Q: What is the target?

A: NsrR, a bacterial transcriptional regulator of the helix-turn-helix type.

Q: Here is its sequence: MHLTSYTDYALRTLIYLGTQKNDNTLARIKEISEIYKVSTNHMSKVVYELGQIGLISTVRGKNGGIKLAKDPADINIGAVVRKTENLHIVECFDKENNMCIISPACNLKFTLNKALQAYLSVLDQYTLADVISNSDELLDIFRSHDRQV

The starting design is a 92-residue minibinder: DILKEALKNVKEEVKNMKDFEEIKKVMEKVAKELGDEYTWDYLDDYDGGEVTYNFFFKSKDNKTFVVVSVEYDEDDEEDPEVNVSIEEFENQ

Predicted structure:
């Protein structure tokens, strides 16, 4: 199972911002783009969408930037993935594009749905705060990549 | 195709603009042509003299997402780089 690029960078953006929570400096799109080596066009879309779902706030102008809109403890990982991810993991779940001839009687469909719910139920047990509990180590990594790699 | 007509002249209209309020007026015209089926907003990003203005247009049914970006270096007299990105989604 692979996360989409959008979900991957959405989670990475939240992780980065979570480690910056004690910093008076707001984060910049280009700063995050450079750390994760992704185009600013792609990152700007990620930032916009995270703003739309209420997970980040933006401050406009030369002294502006982006920050988390919620305490990391209030950001559930499973909830983020549900908002950012396409959860059609097989043709049978996609009713509009379902080409499987045995779909109505398929025990595989029910088994795969149980696996998906187990996957999401694990993620539901974690918040952003849990994921960034090693924030000092994460900050060291981000600072080393902030220099020209 | 209302979207393509609204965006047809955007690159040409802003190709030598660096003033945010002038660029925003062009984007406000785009928003009016797109009508109530679209919402729009913008983000600016400043990094070491590099300036990027991003304008987002998103259909209310979430099937279409447009980014118009205008990027220039404050230390450079060259015209800004203008990019238009259109994404269309099939689901929902």

Where is the site?

A: It spans the target's helical residues Ile29, Lys30 and much of Thr40 to Glu49, a strand bearing Thr58, and loop residues including Arg28 and Arg60 to Lys62. The binder meets it mainly with four strands. Every structure and outcome here is a computed prediction, not a laboratory measurement.

Q: With the starting design as the baseline, take the binder swaps F56I, F65D and E87D. Phe56 touches the target's Ser44 and Tyr48, Phe65 its Lys45 and Tyr48, and Glu87 forms a salt bridge with Lys45. Does binding get worse or better?

A: Neither, by the prediction, so the baseline stays. Ile56 and Asp87 keep those partners, while Asp65 loses Tyr48. New contacts may compensate: the binder's Leu43, Asn54 and Val67 reach the target's Tyr48, Ser44 and Asn41, respectively.

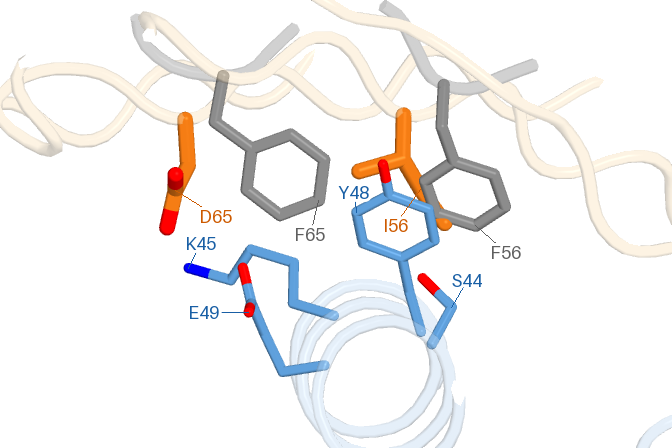
F65D and F56I near the target's Ser44, Lys45, Tyr48 and Glu49, with old side chains gray, new ones orange and target residues blue. Only one of the repeated predictions is pictured each time, with dashes for its possible hydrogen bonds; some don't hold up in repeat predictions, and the text doesn't count them.

Q: Glu50 pairs with the target's Lys30, Phe56 lies against its Ser44 and Tyr48, and Glu90 has no steady partner. Is binding preserved, improved or reduced following E50N, F56L and E90D?

A: Improved, in the prediction, and this mutant becomes the baseline. Asn50 only grazes Lys30, Leu56 keeps Tyr48, and Asp90 stays free. The binder's Leu43, Asn54 and Val67 gain the same contacts as in the previous mutant, so contacts don't explain the advantage or single out a swap.

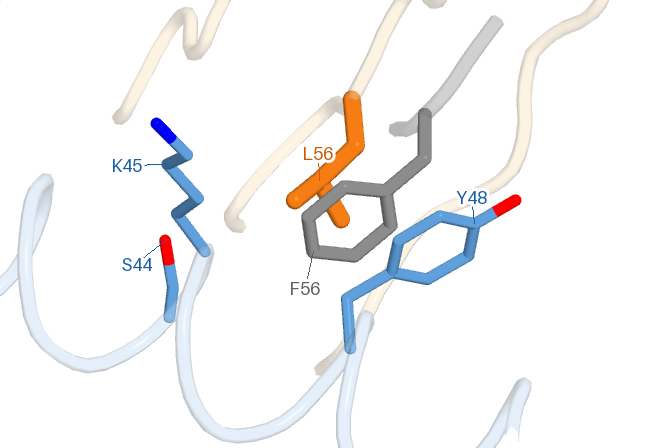
F56L beside the target's Ser44, Lys45 and Tyr48.

Q: Asp44, in the first strand, rests against the target's Arg60 and hydrogen-bonds to the backbone of its Gly61. Does D44S make the binder stick better?

A: No, predicted binding is far worse, with no reliable placement on the target. Serine is shorter and uncharged, so it probably cannot replace a carboxylate suited to this positively charged loop.

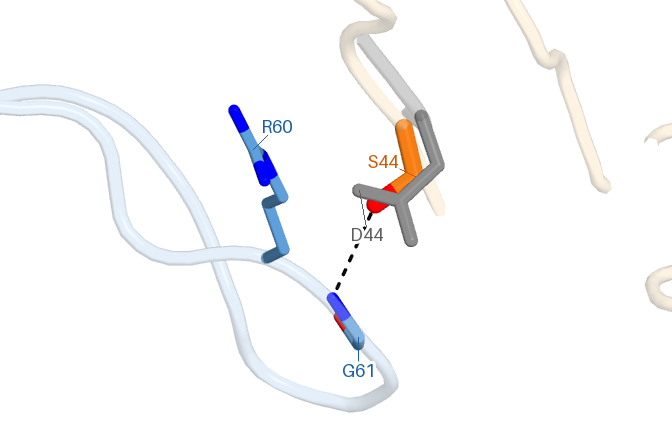
D44S beside the target's Arg60 and Gly61.

Q: Asn91, next to the binder's C-terminus, has no lasting target contact. Is N91I affinity-enhancing, affinity-reducing or neutral?

A: Strongly affinity-reducing, as modelled, and the complex becomes uncertain. Contacts don't explain this, though a greasy, branched side chain may suit the chain's end poorly.

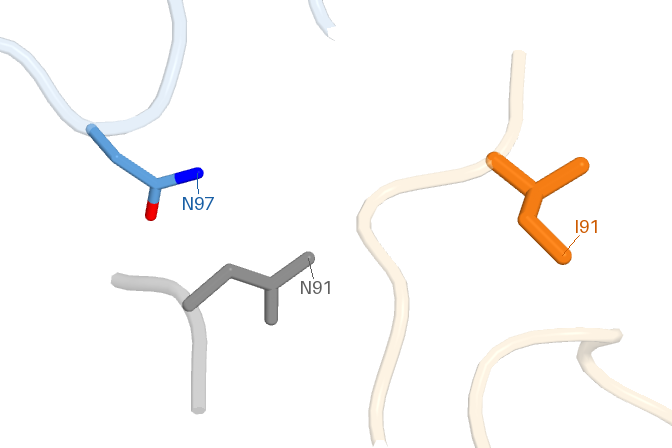
N91I laid onto the earlier design's pose, near the target's Asn97.

Q: The binder's Asp41 forms a salt bridge with the target's Arg60, and Tyr46 lies along its Gly61 and Lys62. Do D41E and Y46K together reduce affinity?

A: Yes, predicted affinity drops sharply, and no convincing complex emerges. Lysine removes a ring and brings positive charge near the target's Lys62, while glutamate lengthens the acid's reach. Either could be responsible.

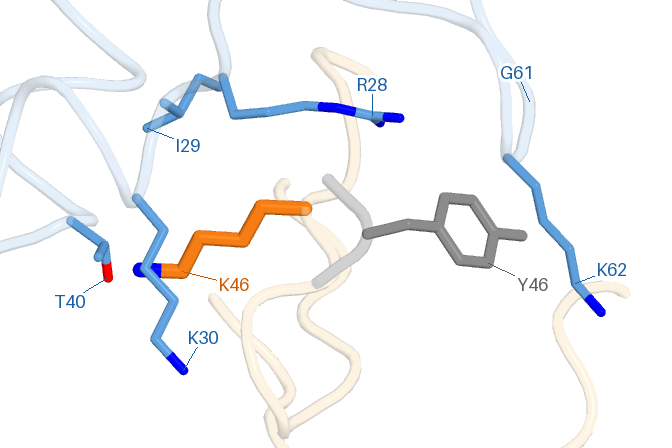
Y46K laid onto the earlier design's pose, among target residues including Arg28, Gly61 and Lys62.

Q: Would Y46E alone, replacing that ring against the target's Gly61 and Lys62, outcompete the baseline?

A: No, it is predicted to lose badly, without a dependable pose. Even a charge complementary to Lys62 fails, suggesting that this loop needs a broad ring to lie against.

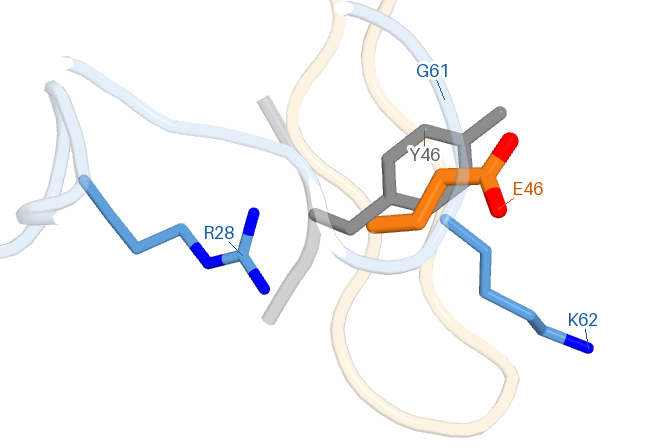
Y46E beside the target's Arg28, Gly61 and Lys62.

Q: Asn50, in the second strand, just brushes the target's Lys30. Does binding get worse or better with N50P?

A: Much worse, the prediction says, and the docking is uncertain. With so little contact to lose, the likelier cause is structural: proline lacks a backbone NH and may distort the strand.

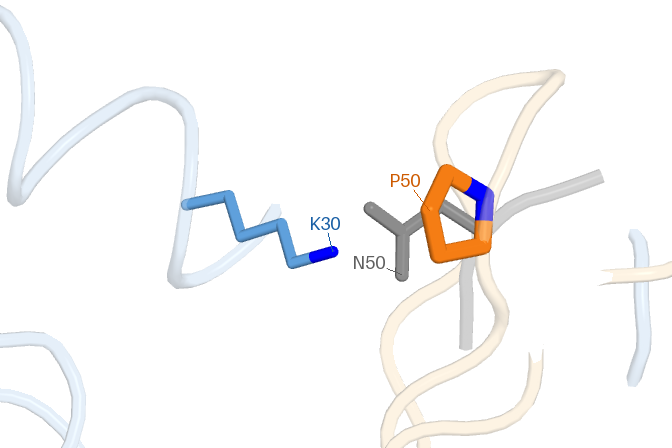
N50P near the target's Lys30.

Q: Asp45 touches the target's Arg28 and Ile29 and hydrogen-bonds to the backbone of Ile29 and Lys30. Is binding preserved, improved or reduced following D45S?

A: Greatly reduced, as computed, with no trustworthy pose. Aspartate probably caps the start of that target helix, accepting bonds from exposed NH groups, and a short, neutral serine seems a poor substitute.

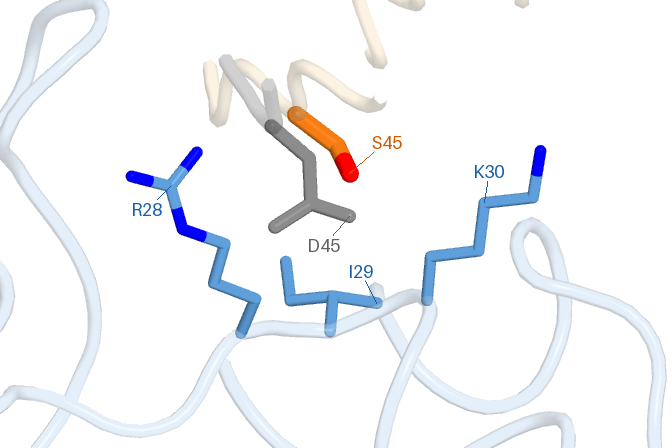
D45S beside the target's Arg28, Ile29 and Lys30.

Q: Leu43 nestles among the target's Ile29, Val47, Tyr48 and Thr58. Does L43F make the binder stick better?

A: No, predicted binding stays roughly where it was, and leucine remains. Phe43 trades Tyr48 for Ser44. The target's Arg60 loses its bonds to the binder's Asp41 and Tyr42 but meets Phe20, while the binder's Thr39 bonds to Tyr48. This largely hydrophobic patch apparently accepts a bigger nonpolar group by rearranging.

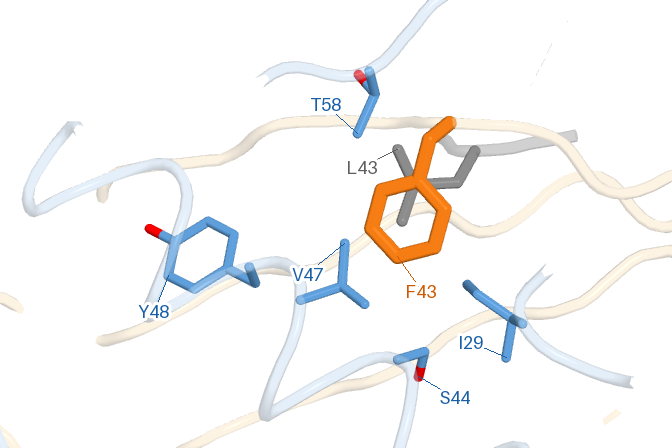
L43F among the target's Ile29, Ser44, Val47, Tyr48 and Thr58.

Q: Lys58 forms a salt bridge with the target's Glu49. How would you classify K58W?

A: As heavily affinity-reducing in the prediction, which finds no clear binding arrangement. Tryptophan cannot pair with the acid, and its bulk may crowd the target's helix.

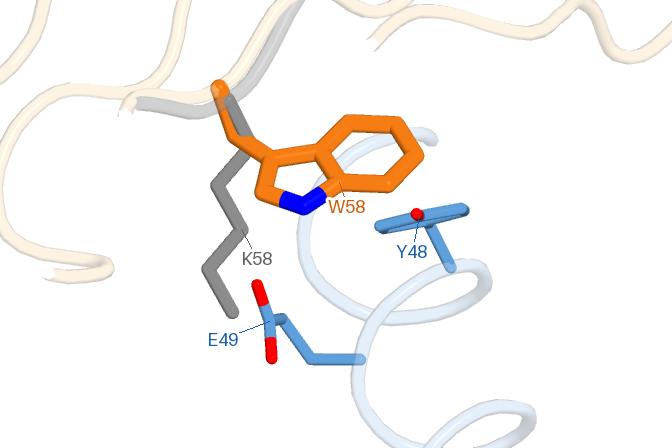
K58W laid onto the earlier design's pose, by the target's Tyr48 and Glu49.

Q: Leu56 contacts the target's Tyr48, and Ser69 hydrogen-bonds to its Asn41. Do L56F and S69A reduce affinity?

A: Yes, steeply, by the prediction, and the pose becomes unreliable. The starting design docks with Phe56, so suspicion falls on the lost serine hydroxyl, though neither swap is isolated.

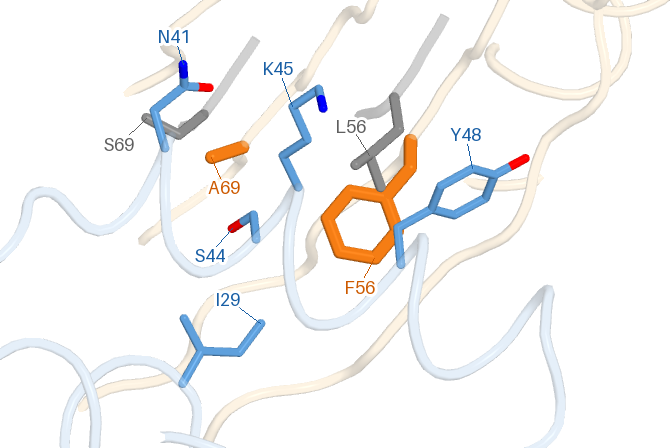
L56F and S69A near the target's Asn41, Ser44, Lys45 and Tyr48.

Q: Asn54, in the second strand, touches the target's Ser44. Would N54Y outcompete the baseline?

A: Yes, it is expected to, and it becomes the baseline. Tyr54 keeps Ser44 and reaches the target's Ile29 and Thr40, probably covering surface that asparagine is too small to span. The binder's Asn50 also bonds to Lys30, and Leu56 gains the target's Ser44 and Lys45.

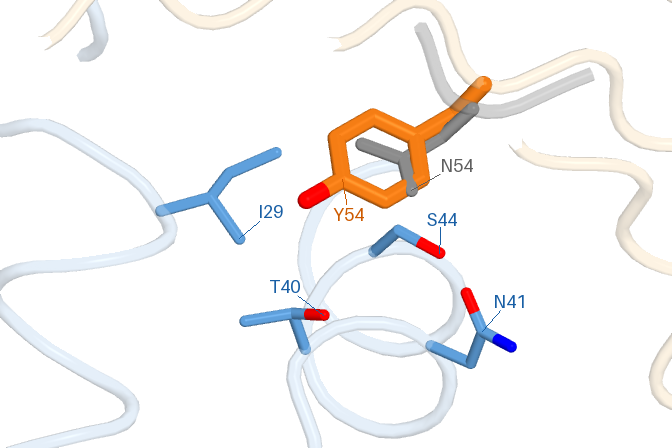
N54Y beside the target's Ile29, Thr40, Asn41 and Ser44.

Q: Tyr54 covers the target's Ile29, Thr40 and Ser44, and Phe65 its Lys45, Tyr48 and Glu49. Ser85 touches its Asn41 and bonds to Lys45. Does binding get worse or better with Y54T, F65M and S85A?

A: Worse, according to the prediction. Thr54 retains only Ser44, Met65 loses Glu49, and Ala85 has no hydroxyl to bond with. Fresh hydrogen bonds to the target's Arg60 and Asn41 apparently don't compensate. Losing the tyrosine plausibly matters, but all three swaps may contribute.

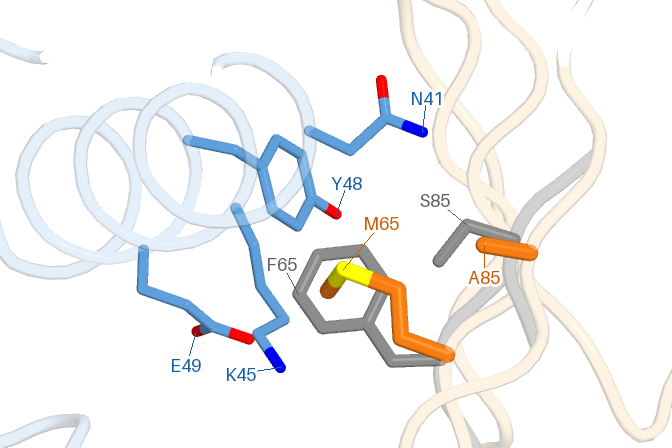
F65M and S85A near the target's Asn41, Lys45, Tyr48 and Glu49.

Q: The binder's Asp41 touches the target's Tyr48 and pairs with Arg60. Tyr46 lies on the target's Gly61 and Lys62, its backbone bonded to Arg28. Is binding preserved, improved or reduced following D41W and Y46W?

A: Markedly reduced, as modelled. Trp46 keeps tyrosine's contacts. Trp41 spreads over the target's Val47, Tyr48, Gly51 and Thr58 but gives up the salt bridge, and Arg60 exchanges its bond to the binder's Tyr42 for one to Asp44. L43F tolerates similar losses, so added bulk at either position may be the trouble.

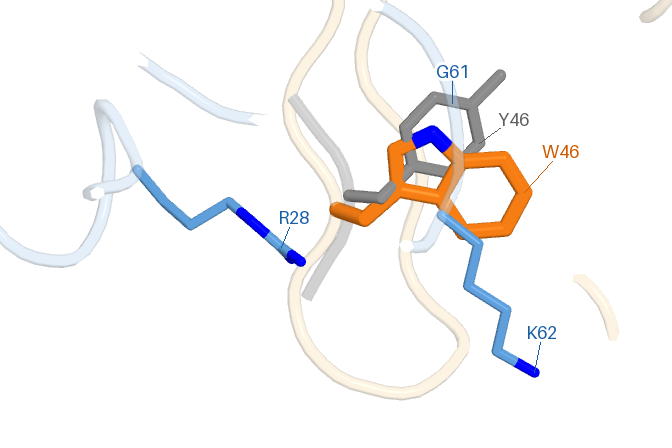
Y46W beside the target's Arg28, Gly61 and Lys62.

Q: Glu33, in the binder's second helix, and Pro80, in a loop, have no steady target contacts. Do E33V and P80D make the binder stick better?

A: Yes, they improve predicted binding, and both join the baseline. Neither new residue engages the target. Elsewhere, the binder's Tyr54 and Ser85 reach the target's Asn41 and Glu87 bonds to its Ser39, while some contacts with its Lys30, Lys45 and Glu49 fade. The effect is presumably indirect, perhaps through the binder's fold, and cannot be assigned to either swap.

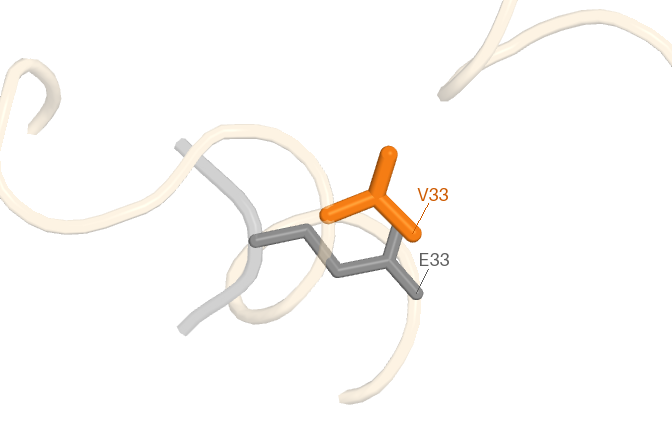
E33V, with no target residue close enough to be drawn.

Q: Asn91 now skims the target's Lys45. How would you classify N91S?

A: Neutral, in the prediction, so asparagine stays. Ser91 makes no steady contact. Set against isoleucine, this hints that the position prefers something small and polar, although the baseline has changed in between.

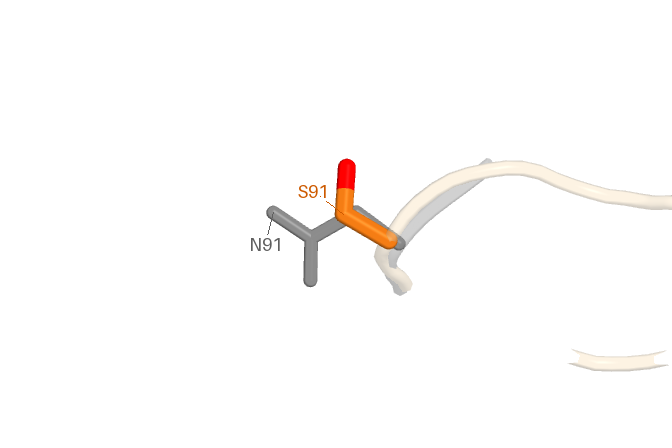
N91S, with no target residue near enough to be shown.

Q: Leu43 sits against the target's Ser44, Val47, Tyr48 and Thr58, and Val67 against its Asn41. Do L43H and V67Q reduce affinity?

A: Yes, predicted affinity falls a long way. His43 keeps only Val47 and Thr58, although Gln67 hydrogen-bonds to the target's Asn41 and Ser44. The contacts around the target's Arg60 shift much as with L43F, which holds its ground, so polar groups replacing nonpolar ones are the likelier cause. The two swaps cannot be separated.

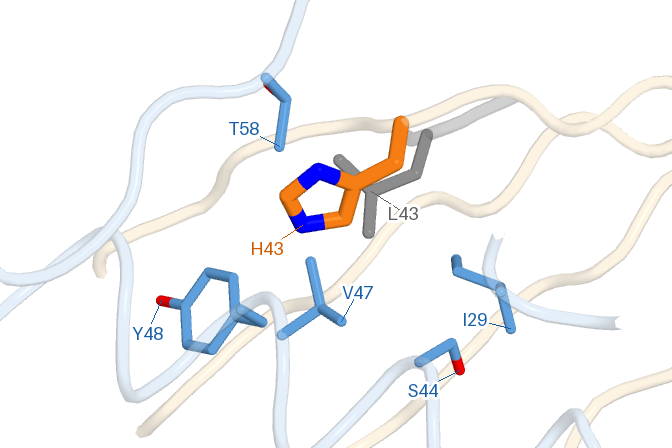
L43H among the target's Ile29, Ser44, Val47, Tyr48 and Thr58.

Q: Ile86, in the fourth strand, lightly brushes the target's Asn41. Would I86L outcompete the baseline?

A: Plausibly not; the predictions look evenly matched, and isoleucine stays. Leu86 makes the same faint contact, as might be expected of a similar side chain at the margin.

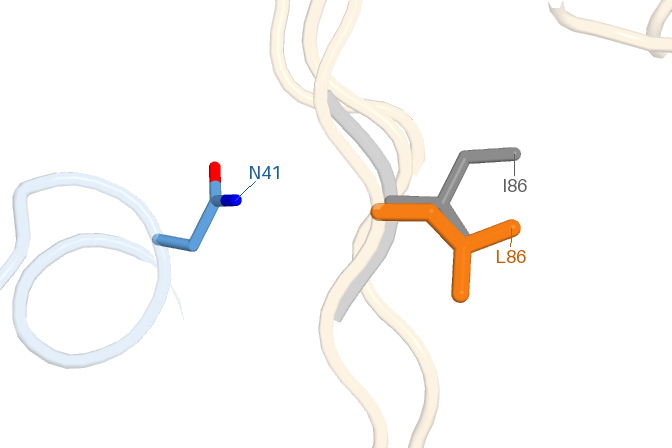
I86L near the target's Asn41.

Q: Which design comes out best overall?

A: The one carrying E33V, E50N, N54Y, F56L, P80D and E90D. It is predicted to bind far better than the start, with a confidently modelled interface.

Its sequence is DILKEALKNVKEEVKNMKDFEEIKKVMEKVAKVLGDEYTWDYLDDYDGGNVTYYFLFKSKDNKTFVVVSVEYDEDDEEDDEVNVSIEEFDNQ

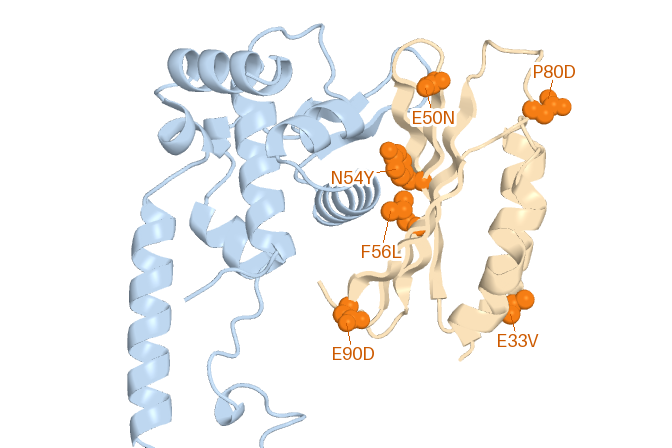
The whole final complex, with the target pale blue, the binder pale orange and side chains that differ from the start as orange spheres.

Q: What does this target want from a binder?

A: The predictions favor a first strand, positions 41 to 46, that grips the target around Arg28 and Arg60. They favor aspartates at 44 and 45 to bond to the target's backbone, tyrosine at 46 against Gly61 and Lys62, and leucine or phenylalanine at 43 by Val47 and Thr58. Asp41, paired with Arg60, looks worth keeping, though it is never swapped alone.

Along the target's helix from Thr40 to Glu49, they favor tyrosine at binder position 54 and lysine at 58. Less certainly, they favor nonpolar groups at 56, 65 and 67, and serines at 69 and 85 facing the target's Asn41.

They argue against serine at 44 or 45, a charged side chain at 46, proline at 50, tryptophan at 58 and isoleucine at 91. Extra contacts alone guarantee nothing, and positions away from the interface can move predicted binding either way.